Engineer: The target is nucleoid-associated protein AMJ43_02445, from Gammaproteobacteria.

Target sequence: MADQPSLHELMKKAKEMQEKMQMAQDELSKMEITGESGGGLVKVTMTGRHDAAKVHLSDEVLQEKKEFLEDLIAAAINDATRKVEKASQGKIVDLTKSMGLPTEPPEDEG

Starting minibinder: QNLFSSRWDRLRSNLSRLLRLAKKLERRRASGGGSGAPELEREIREAFRALVALFRAVERAARRRNARARARQARRRALRRRRRFRR

In silico complex, binder last:
């Protein structure tokens, strides 16, 4: 009993992981994360589920060529997507810590 | 429902598998199984280790991203020094 965890202890841990994972996914799905392009001329807001919630176009960008606006929209979407992925990974790392699973330290060898 | 990144999908799938195995073991014990199911116990322990490994893989990916960002910054500093040297 003292030498290694019982199956009961593993199953208790697995249920804890399920509950915490659900809470983390719920929190992530409520987050709104804004990507930008052109120094803020175009902003795209995404949820943690990668749903696009809002697009904001400044009045200034509407004076530009169509192709420029199209490029800025794509760039803002990509920026939002990267930020959402970073937030998603951060939630998993936080979940790992909360489960008592130590995170590995950075391997910086100078 | 599965609109999160593929990492969340893999974690969820592995956790669901582990919990299904646990339910199967409980049914076998409730049916008066005295000797248990050593192959099922082994399977459960393997599934748990796999789940932990997935969490750790996310941490390794984050460390690799940080290392690449540091390398890009160091390269920019080196390029700025070269421009000063040429002048």

Analyst: Every structure and outcome here is inferred from a computational model rather than measured.

Engineer: What does the binder mutation Ala69→Ile do? The alanine sits in helix 2, with no steady hold on the target.

Analyst: It is predicted to be harmless. Isoleucine doesn't engage the target either, which probably explains the lack of change. The starting design remains the current lead.

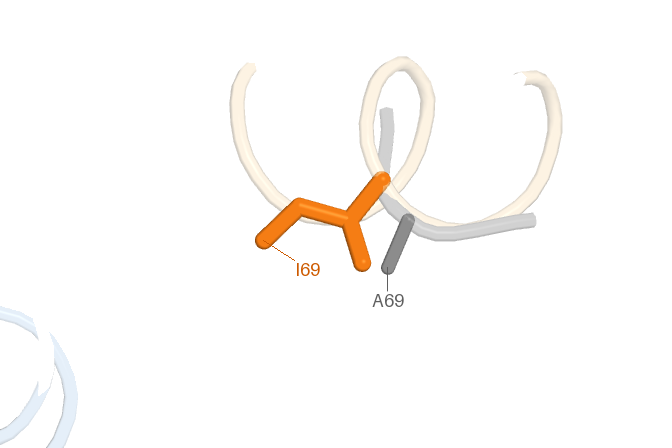
Ala69→Ile, with the old binder laid onto the new pose, shows the old side chain in gray and the new in orange, with no target residue (otherwise blue) near enough to draw. Only one of the repeated predictions is pictured each time, with dashes for its possible hydrogen bonds; some don't hold up in repeat predictions, and the text doesn't count them.

Engineer: And Leu18→Val/Glu41→Asp/Phe55→Tyr? Leu18 in helix 1 meets target Met11 and Ala14. In helix 2, Glu41 rests on target Leu7, and Phe55 on Met17, Ile92, Leu95 and Thr96.

Analyst: This mutant comes out behind in the prediction. The shorter Val18 and Asp41 only graze target Ala14 and Leu7, Tyr55 trades Thr96 for Leu101, and binder Ile44 loses Met11. Thinner packing or a hydroxyl in greasy surroundings could be responsible.

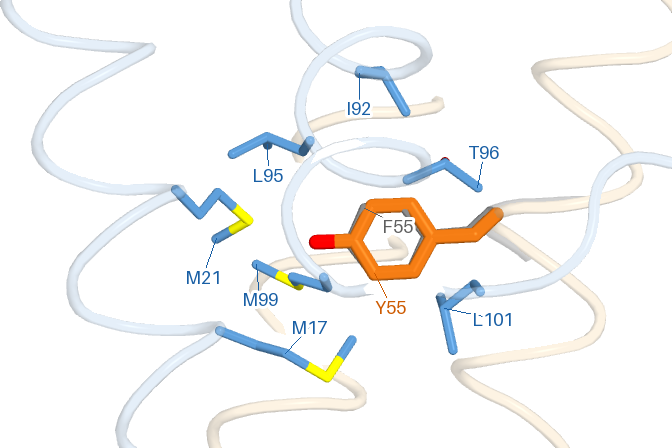
Phe55→Tyr is shown among target residues including Met17, Ile92, Leu95 and Leu101.

Engineer: What about Ile44→Val, where helix 2 lies against target Leu7 and Met11?

Analyst: The predicted effect is neutral. Valine, one carbon smaller, just brushes Leu7, so full packing here seems dispensable. The mutation isn't kept.

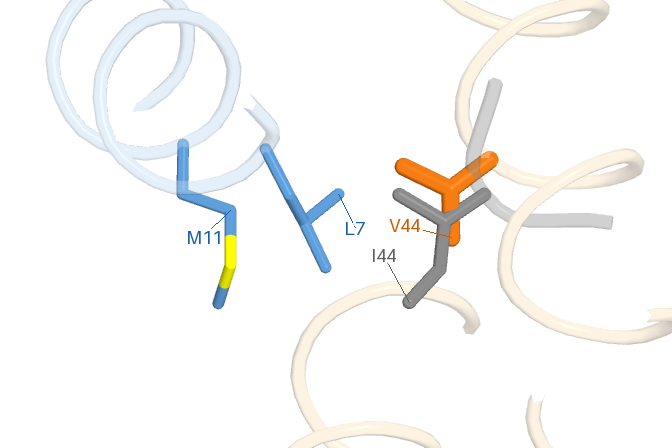
Ile44→Val appears beside target Leu7 and Met11.

Engineer: How does Leu11→Phe/Leu19→Met/Arg65→Leu fare? In helix 1, Leu11 touches target Met21 and Ile92, and Leu19 touches Ala14 and Gln18. Arg65 in helix 2 hydrogen-bonds to target Gln89.

Analyst: It comes out far behind in the prediction. Phe11 lies against target Met17, Met21 and Leu95, Met19 adds Lys15, and Leu65 cannot make the hydrogen bond. The binder shifts, and its Trp8 loses both a hydrogen bond to target Ser88 and contact with Lys91. The bulky new ring may push the helix out of place, though no mutation is isolated.

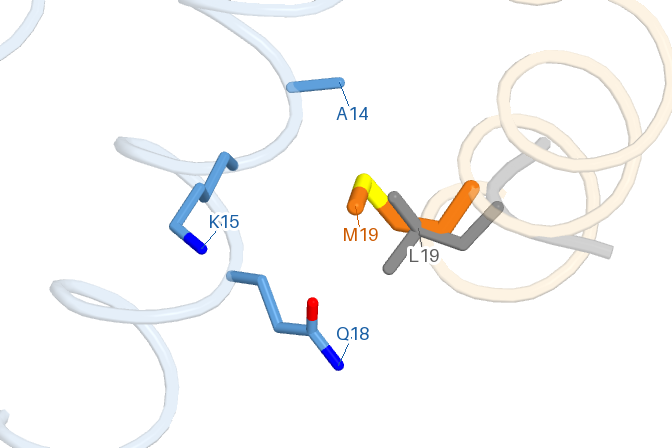
Leu19→Met is drawn with target Ala14, Lys15 and Gln18.

Engineer: And Ala62→Ile? This helix 2 alanine has no steady target contact.

Analyst: The predicted effect is positive, and this becomes the current lead. Ile62 reaches target Gln89, Ile92 and Val93, so the branched hydrophobic side chain probably fills space that alanine leaves empty. Nearby, binder Val52 gains contact with target Pro102, Arg56 hydrogen-bonds to the backbone of target Leu101, and Glu59 moves from target Thr103 to Thr96.

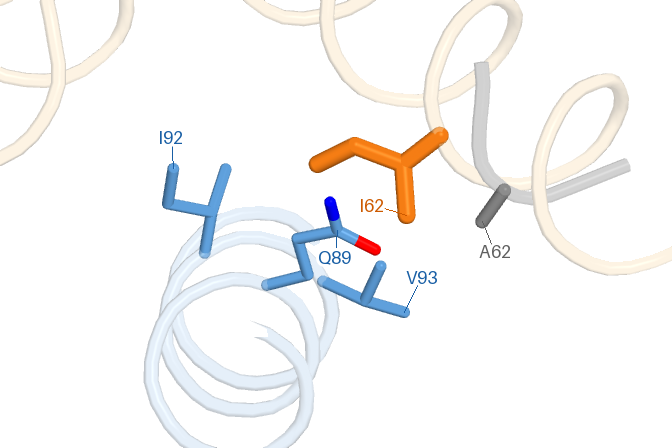
Ala62→Ile is shown with target Gln89, Ile92 and Val93.

Engineer: What happens with Arg29→Lys/Leu51→Val/Ala57→Trp? Arg29 in helix 1 skims target Leu7. In helix 2, Leu51 presses on target Met17, while Ala57 has no regular partner.

Analyst: That is predicted to be very harmful. Val51 hardly reaches Met17, neither Lys29 nor Trp57 engages the target, and binder Val52 and Arg56 lose their new contacts. Valine is shorter than leucine and less suited to a helix, making it a plausible cause, but the other mutations may contribute.

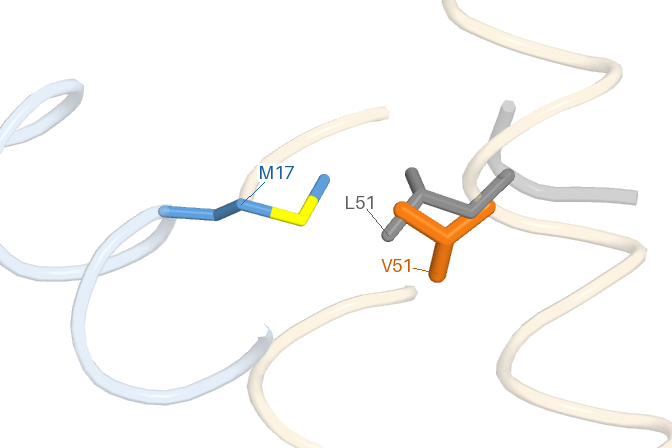
Leu51→Val appears next to target Met17.

Engineer: And Ser5→Asn/Glu41→Phe/Leu51→Val? Ser5, in the opening loop, grazes target Ser88, while Glu41 and Leu51 meet target Leu7 and Met17.

Analyst: The predicted effect is strongly negative. The model cannot place this binder reliably, so contacts offer no explanation. Val51 is shared with the previous mutant, which adds suspicion without proving it responsible.

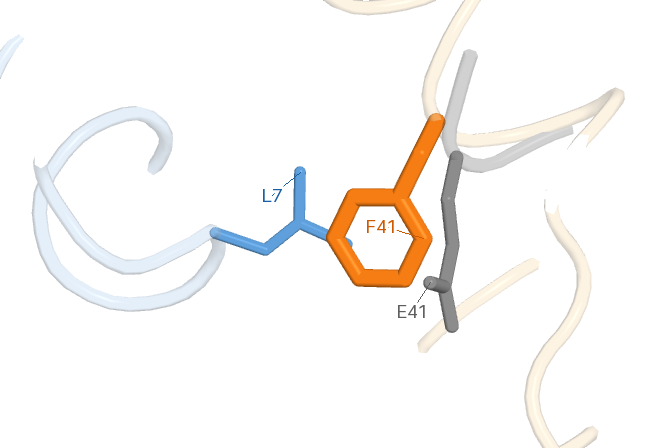
Glu41→Phe is shown by target Leu7, with the mutant laid onto the earlier design's pose.

Engineer: What about Leu11→Trp/Ala22→Tyr/Ile44→Lys? In the current lead, Leu11 lightly touches target Met21 and Ile92, Ala22 in helix 1 sits against Met11, and Ile44 against Leu7.

Analyst: This mutant falls far behind in the prediction, with no trustworthy arrangement of the complex. Two large rings might crowd the interface, and lysine brings charge to a hydrophobic patch, but those are guesses from chemistry.

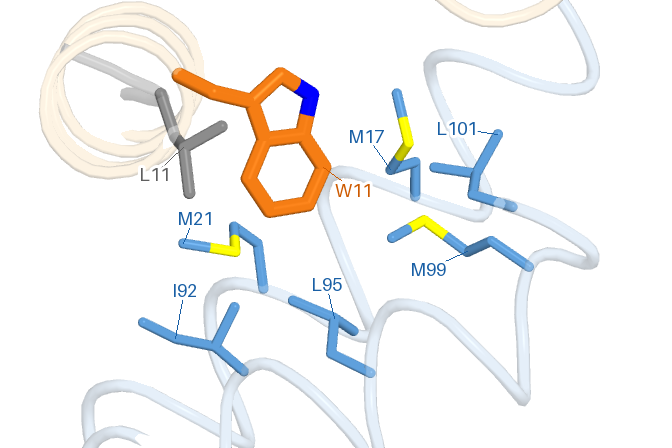
Leu11→Trp is drawn among target residues including Met17, Met21, Ile92 and Leu95.

Engineer: How about Arg12→Ser/Phe55→Ile/Arg60→His? Arg12 in helix 1 hydrogen-bonds to target Gln25. Phe55 nestles among target Met17, Met21, Leu95, Thr96, Met99 and Leu101, and Arg60 in helix 2 brushes Glu107.

Analyst: The predicted effect is large and negative. Of that pocket, Ile55 keeps only Met17 and Leu101. Ser12 loses the hydrogen bond, and His60 has no steady partner. Isoleucine probably cannot fill the space the aromatic ring occupies, although the three mutations aren't separated.

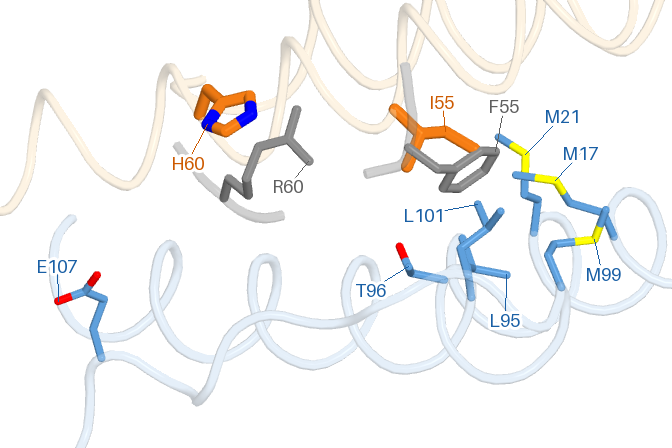
Phe55→Ile/Arg60→His appears with target residues including Met17, Leu95, Leu101 and Glu107.

Engineer: And Ala22→Gly/Ala57→Tyr/Glu59→Asn? Ala22 touches target Met11, Ala57 has no steady contact, and Glu59 in helix 2 rests on target Thr96.

Analyst: It comes out ahead in the prediction, so all three join Ile62 in the current lead. Asn59 hydrogen-bonds to target Thr96 and lies against both it and Thr103. Gly22 only grazes Met11 and Tyr57 has no lasting contact, while binder Leu18 and Leu19 gain target Met11 and Lys15, respectively. A short, neutral amide may suit the threonines better than a carboxylate, but the credit belongs to the set.

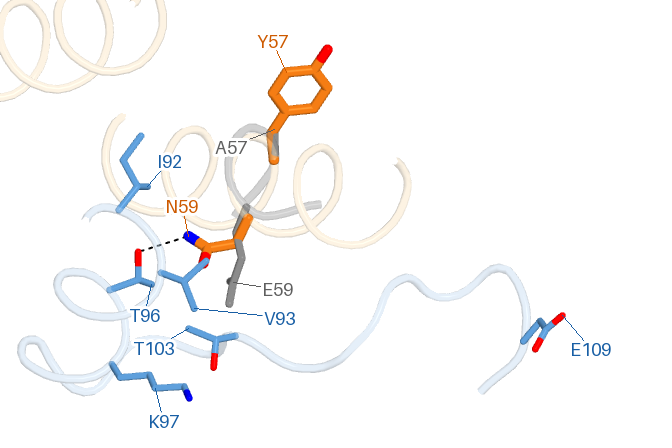
Glu59→Asn/Ala57→Tyr is shown with target residues including Val93, Thr96, Lys97 and Thr103.

Engineer: What does Phe4→Glu do? That ring, in the opening loop, leans on target Gln25 and Leu28.

Analyst: It is predicted to be harmless, and isn't carried forward. Glu4 instead meets target Glu85, Ser88 and Gln89, hydrogen-bonding to the last. These polar contacts may offset the lost packing.

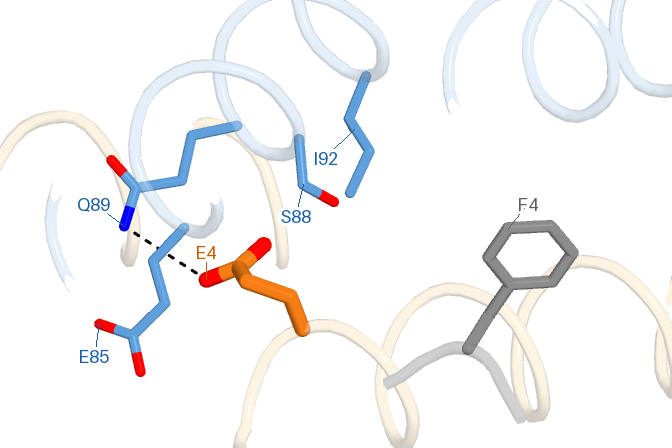
Phe4→Glu is drawn with target Glu85, Ser88, Gln89 and Ile92, the old binder laid onto the new pose.

Engineer: And Leu18→Val/Ala53→Asn/Leu54→Thr? Leu18 contacts target Met11 and Ala14, while the two helix 2 residues have no steady target partners.

Analyst: The prediction puts it about level, so the current lead stays. Val18 retains only Met11, and Asn53 and Thr54 remain off the interface. Binder Phe48 picks up target Ala14 and Met17, perhaps compensating for the smaller side chain.

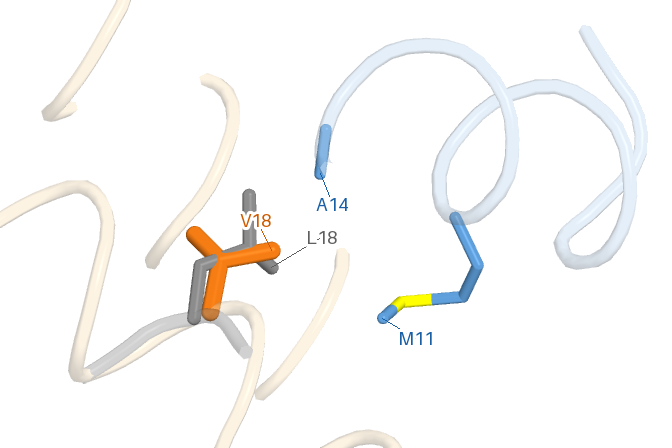
Leu18→Val appears beside target Met11 and Ala14.

Engineer: What about Arg70→Ala, at a helix 2 position without steady target contact?

Analyst: Little changes in the prediction, and it isn't kept. Alanine also stays clear of the target, suggesting that this charge matters little to the interface.

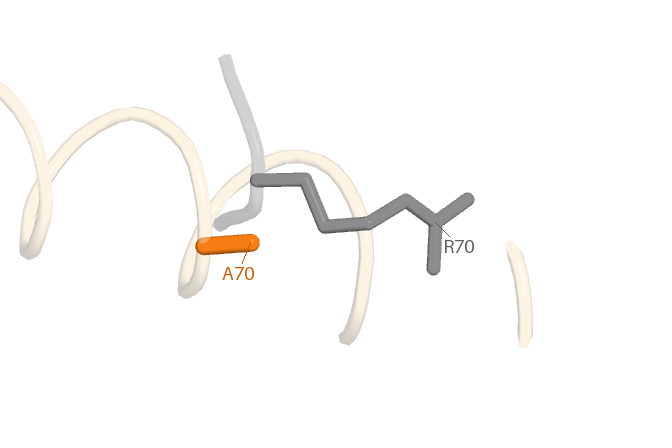
Arg70→Ala is shown with no target residue close enough to draw.

Engineer: And Arg7→Leu? In the current lead, this helix 1 arginine just brushes target Gln89 and Ile92.

Analyst: That mutation is predicted to be harmful. Leu7 finds no steady partner, although binder Asn2 gains a hydrogen bond to target His50 and binder Leu11 settles on Met21. The contacts don't readily explain the result. Arg7 forms a salt bridge with target Glu85 in the starting design, so its charge may still help at a distance.

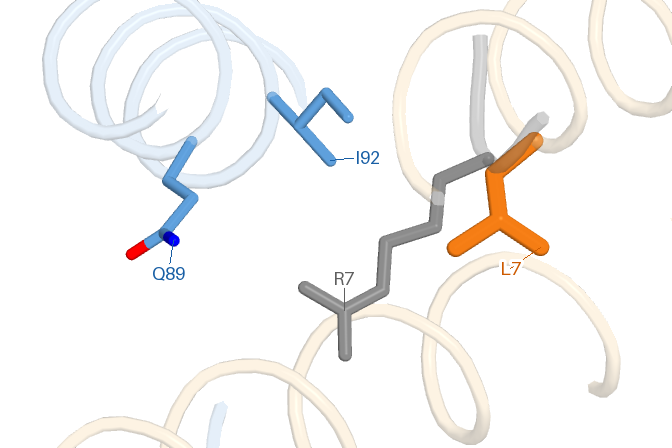
Arg7→Leu is drawn with target Gln89 and Ile92.

Engineer: How does Asn2→Leu fare? This loop residue grazes target Arg49.

Analyst: It comes out roughly even in the prediction, leaving the current lead in place. Leu2 lies more fully against Arg49, but a contact so near the binder's tip may be too mobile to add much.

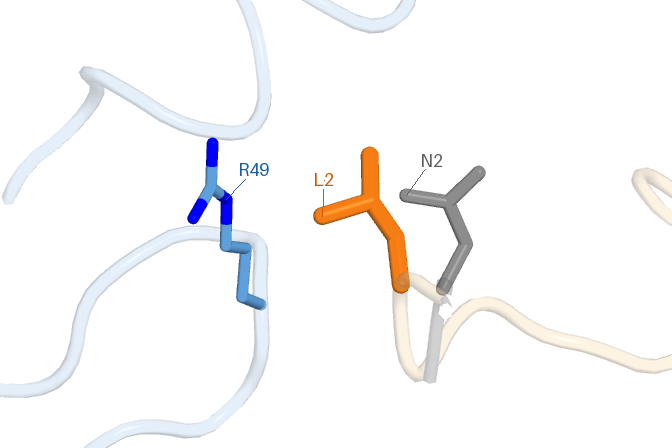
Asn2→Leu appears next to target Arg49.

Engineer: And Arg12→Gly/Leu18→Val/Arg83→Glu? Arg12 touches target Met21 and hydrogen-bonds to Gln25, Leu18 meets target Met11 and Ala14, and Arg83, in the tail loop, has no steady partner.

Analyst: Together they are predicted to be harmless, though none is kept. Gly12 loses the hydrogen bond, Val18 holds only Met11, and Glu83 stays off the target. Binder Phe48 again gains target Ala14 and Met17. The bond to Gln25 looks dispensable, which points further toward Phe55→Ile as the trouble in the earlier mutant containing Ser12.

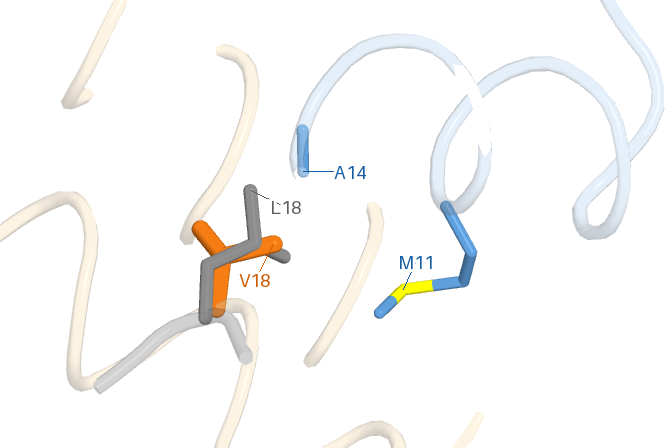
Leu18→Val is shown with target Met11 and Ala14.

Engineer: What about Ser5→Asp/Arg12→Ala/Phe48→Leu? Ser5 skims target Glu85 and Ser88, Arg12 meets Met21 and Gln25, and Phe48 in helix 2 lies against target Leu10 and Lys13.

Analyst: The predicted effect is negative. Asp5 has no steady contact, Ala12 only grazes Met21, and Leu48 keeps just Leu10. Binder Leu51 and Phe55 both lose target Met17. Since position 12 tolerates glycine in the previous mutant, likelier causes are the missing ring at 48 or a negative charge near target Glu85.

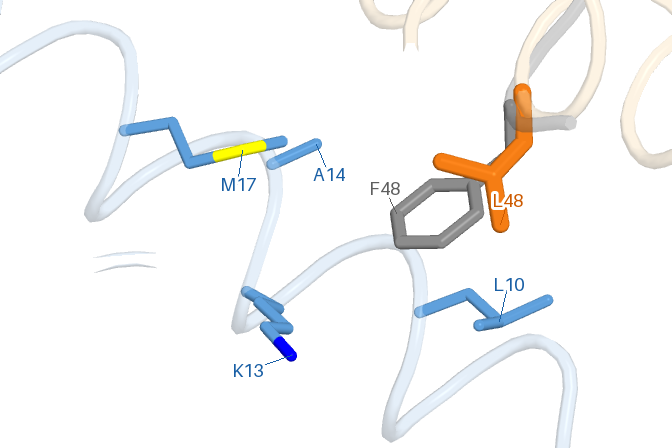
Phe48→Leu is drawn with target Leu10, Lys13, Ala14 and Met17.

Engineer: Which design is best overall?

Analyst: The one carrying Ala22→Gly/Ala57→Tyr/Glu59→Asn/Ala62→Ile. It comes out far ahead of the start in the prediction, with a confidently modelled interface.

Final sequence: QNLFSSRWDRLRSNLSRLLRLGKKLERRRASGGGSGAPELEREIREAFRALVALFRYVNRAIRRRNARARARQARRRALRRRRRFRR

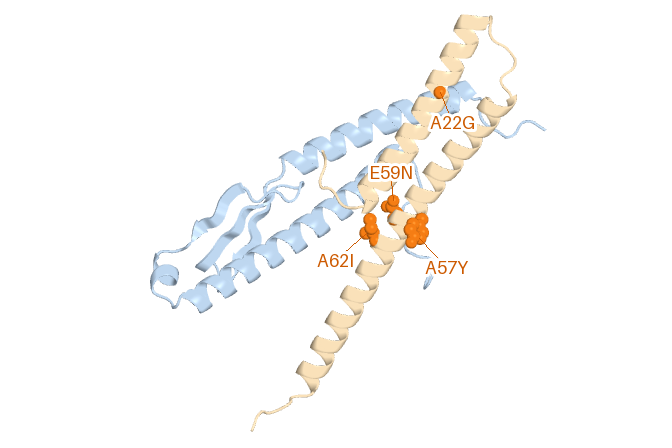
The whole final complex shows the target in pale blue and the binder in pale orange, with side chains that differ from the start as orange spheres.

Engineer: So what does this target want from a binder?

Analyst: The predictions favor hydrophobic side chains fitted to its methionine-rich helices. On binder helix 2, that means Phe55 among target Met17, Leu95, Met99 and Leu101, supported by Phe48 and Leu51. Isoleucine at 62, against target Ile92 and Val93, is the only gain traced to a single mutation. Asn59 supplies a polar partner for target Thr96 as part of a favorable trio.

On helix 1, Trp8 spans target Met21, Leu28 and Ile92 and hydrogen-bonds to Ser88, while Leu15 and Leu19 cover the area around target Ala14 and Gln18. Trp8 and Leu15 are never varied, so their importance is inferred from contacts alone. Arginine is favored over leucine at binder position 7, whereas positions 2, 4, 69 and 70 tolerate the substitutions tried.

The predictions argue against shrinking binder residues 48, 51 or 55, or placing a large ring at 11, although each of those warnings rests on mutants with several changes.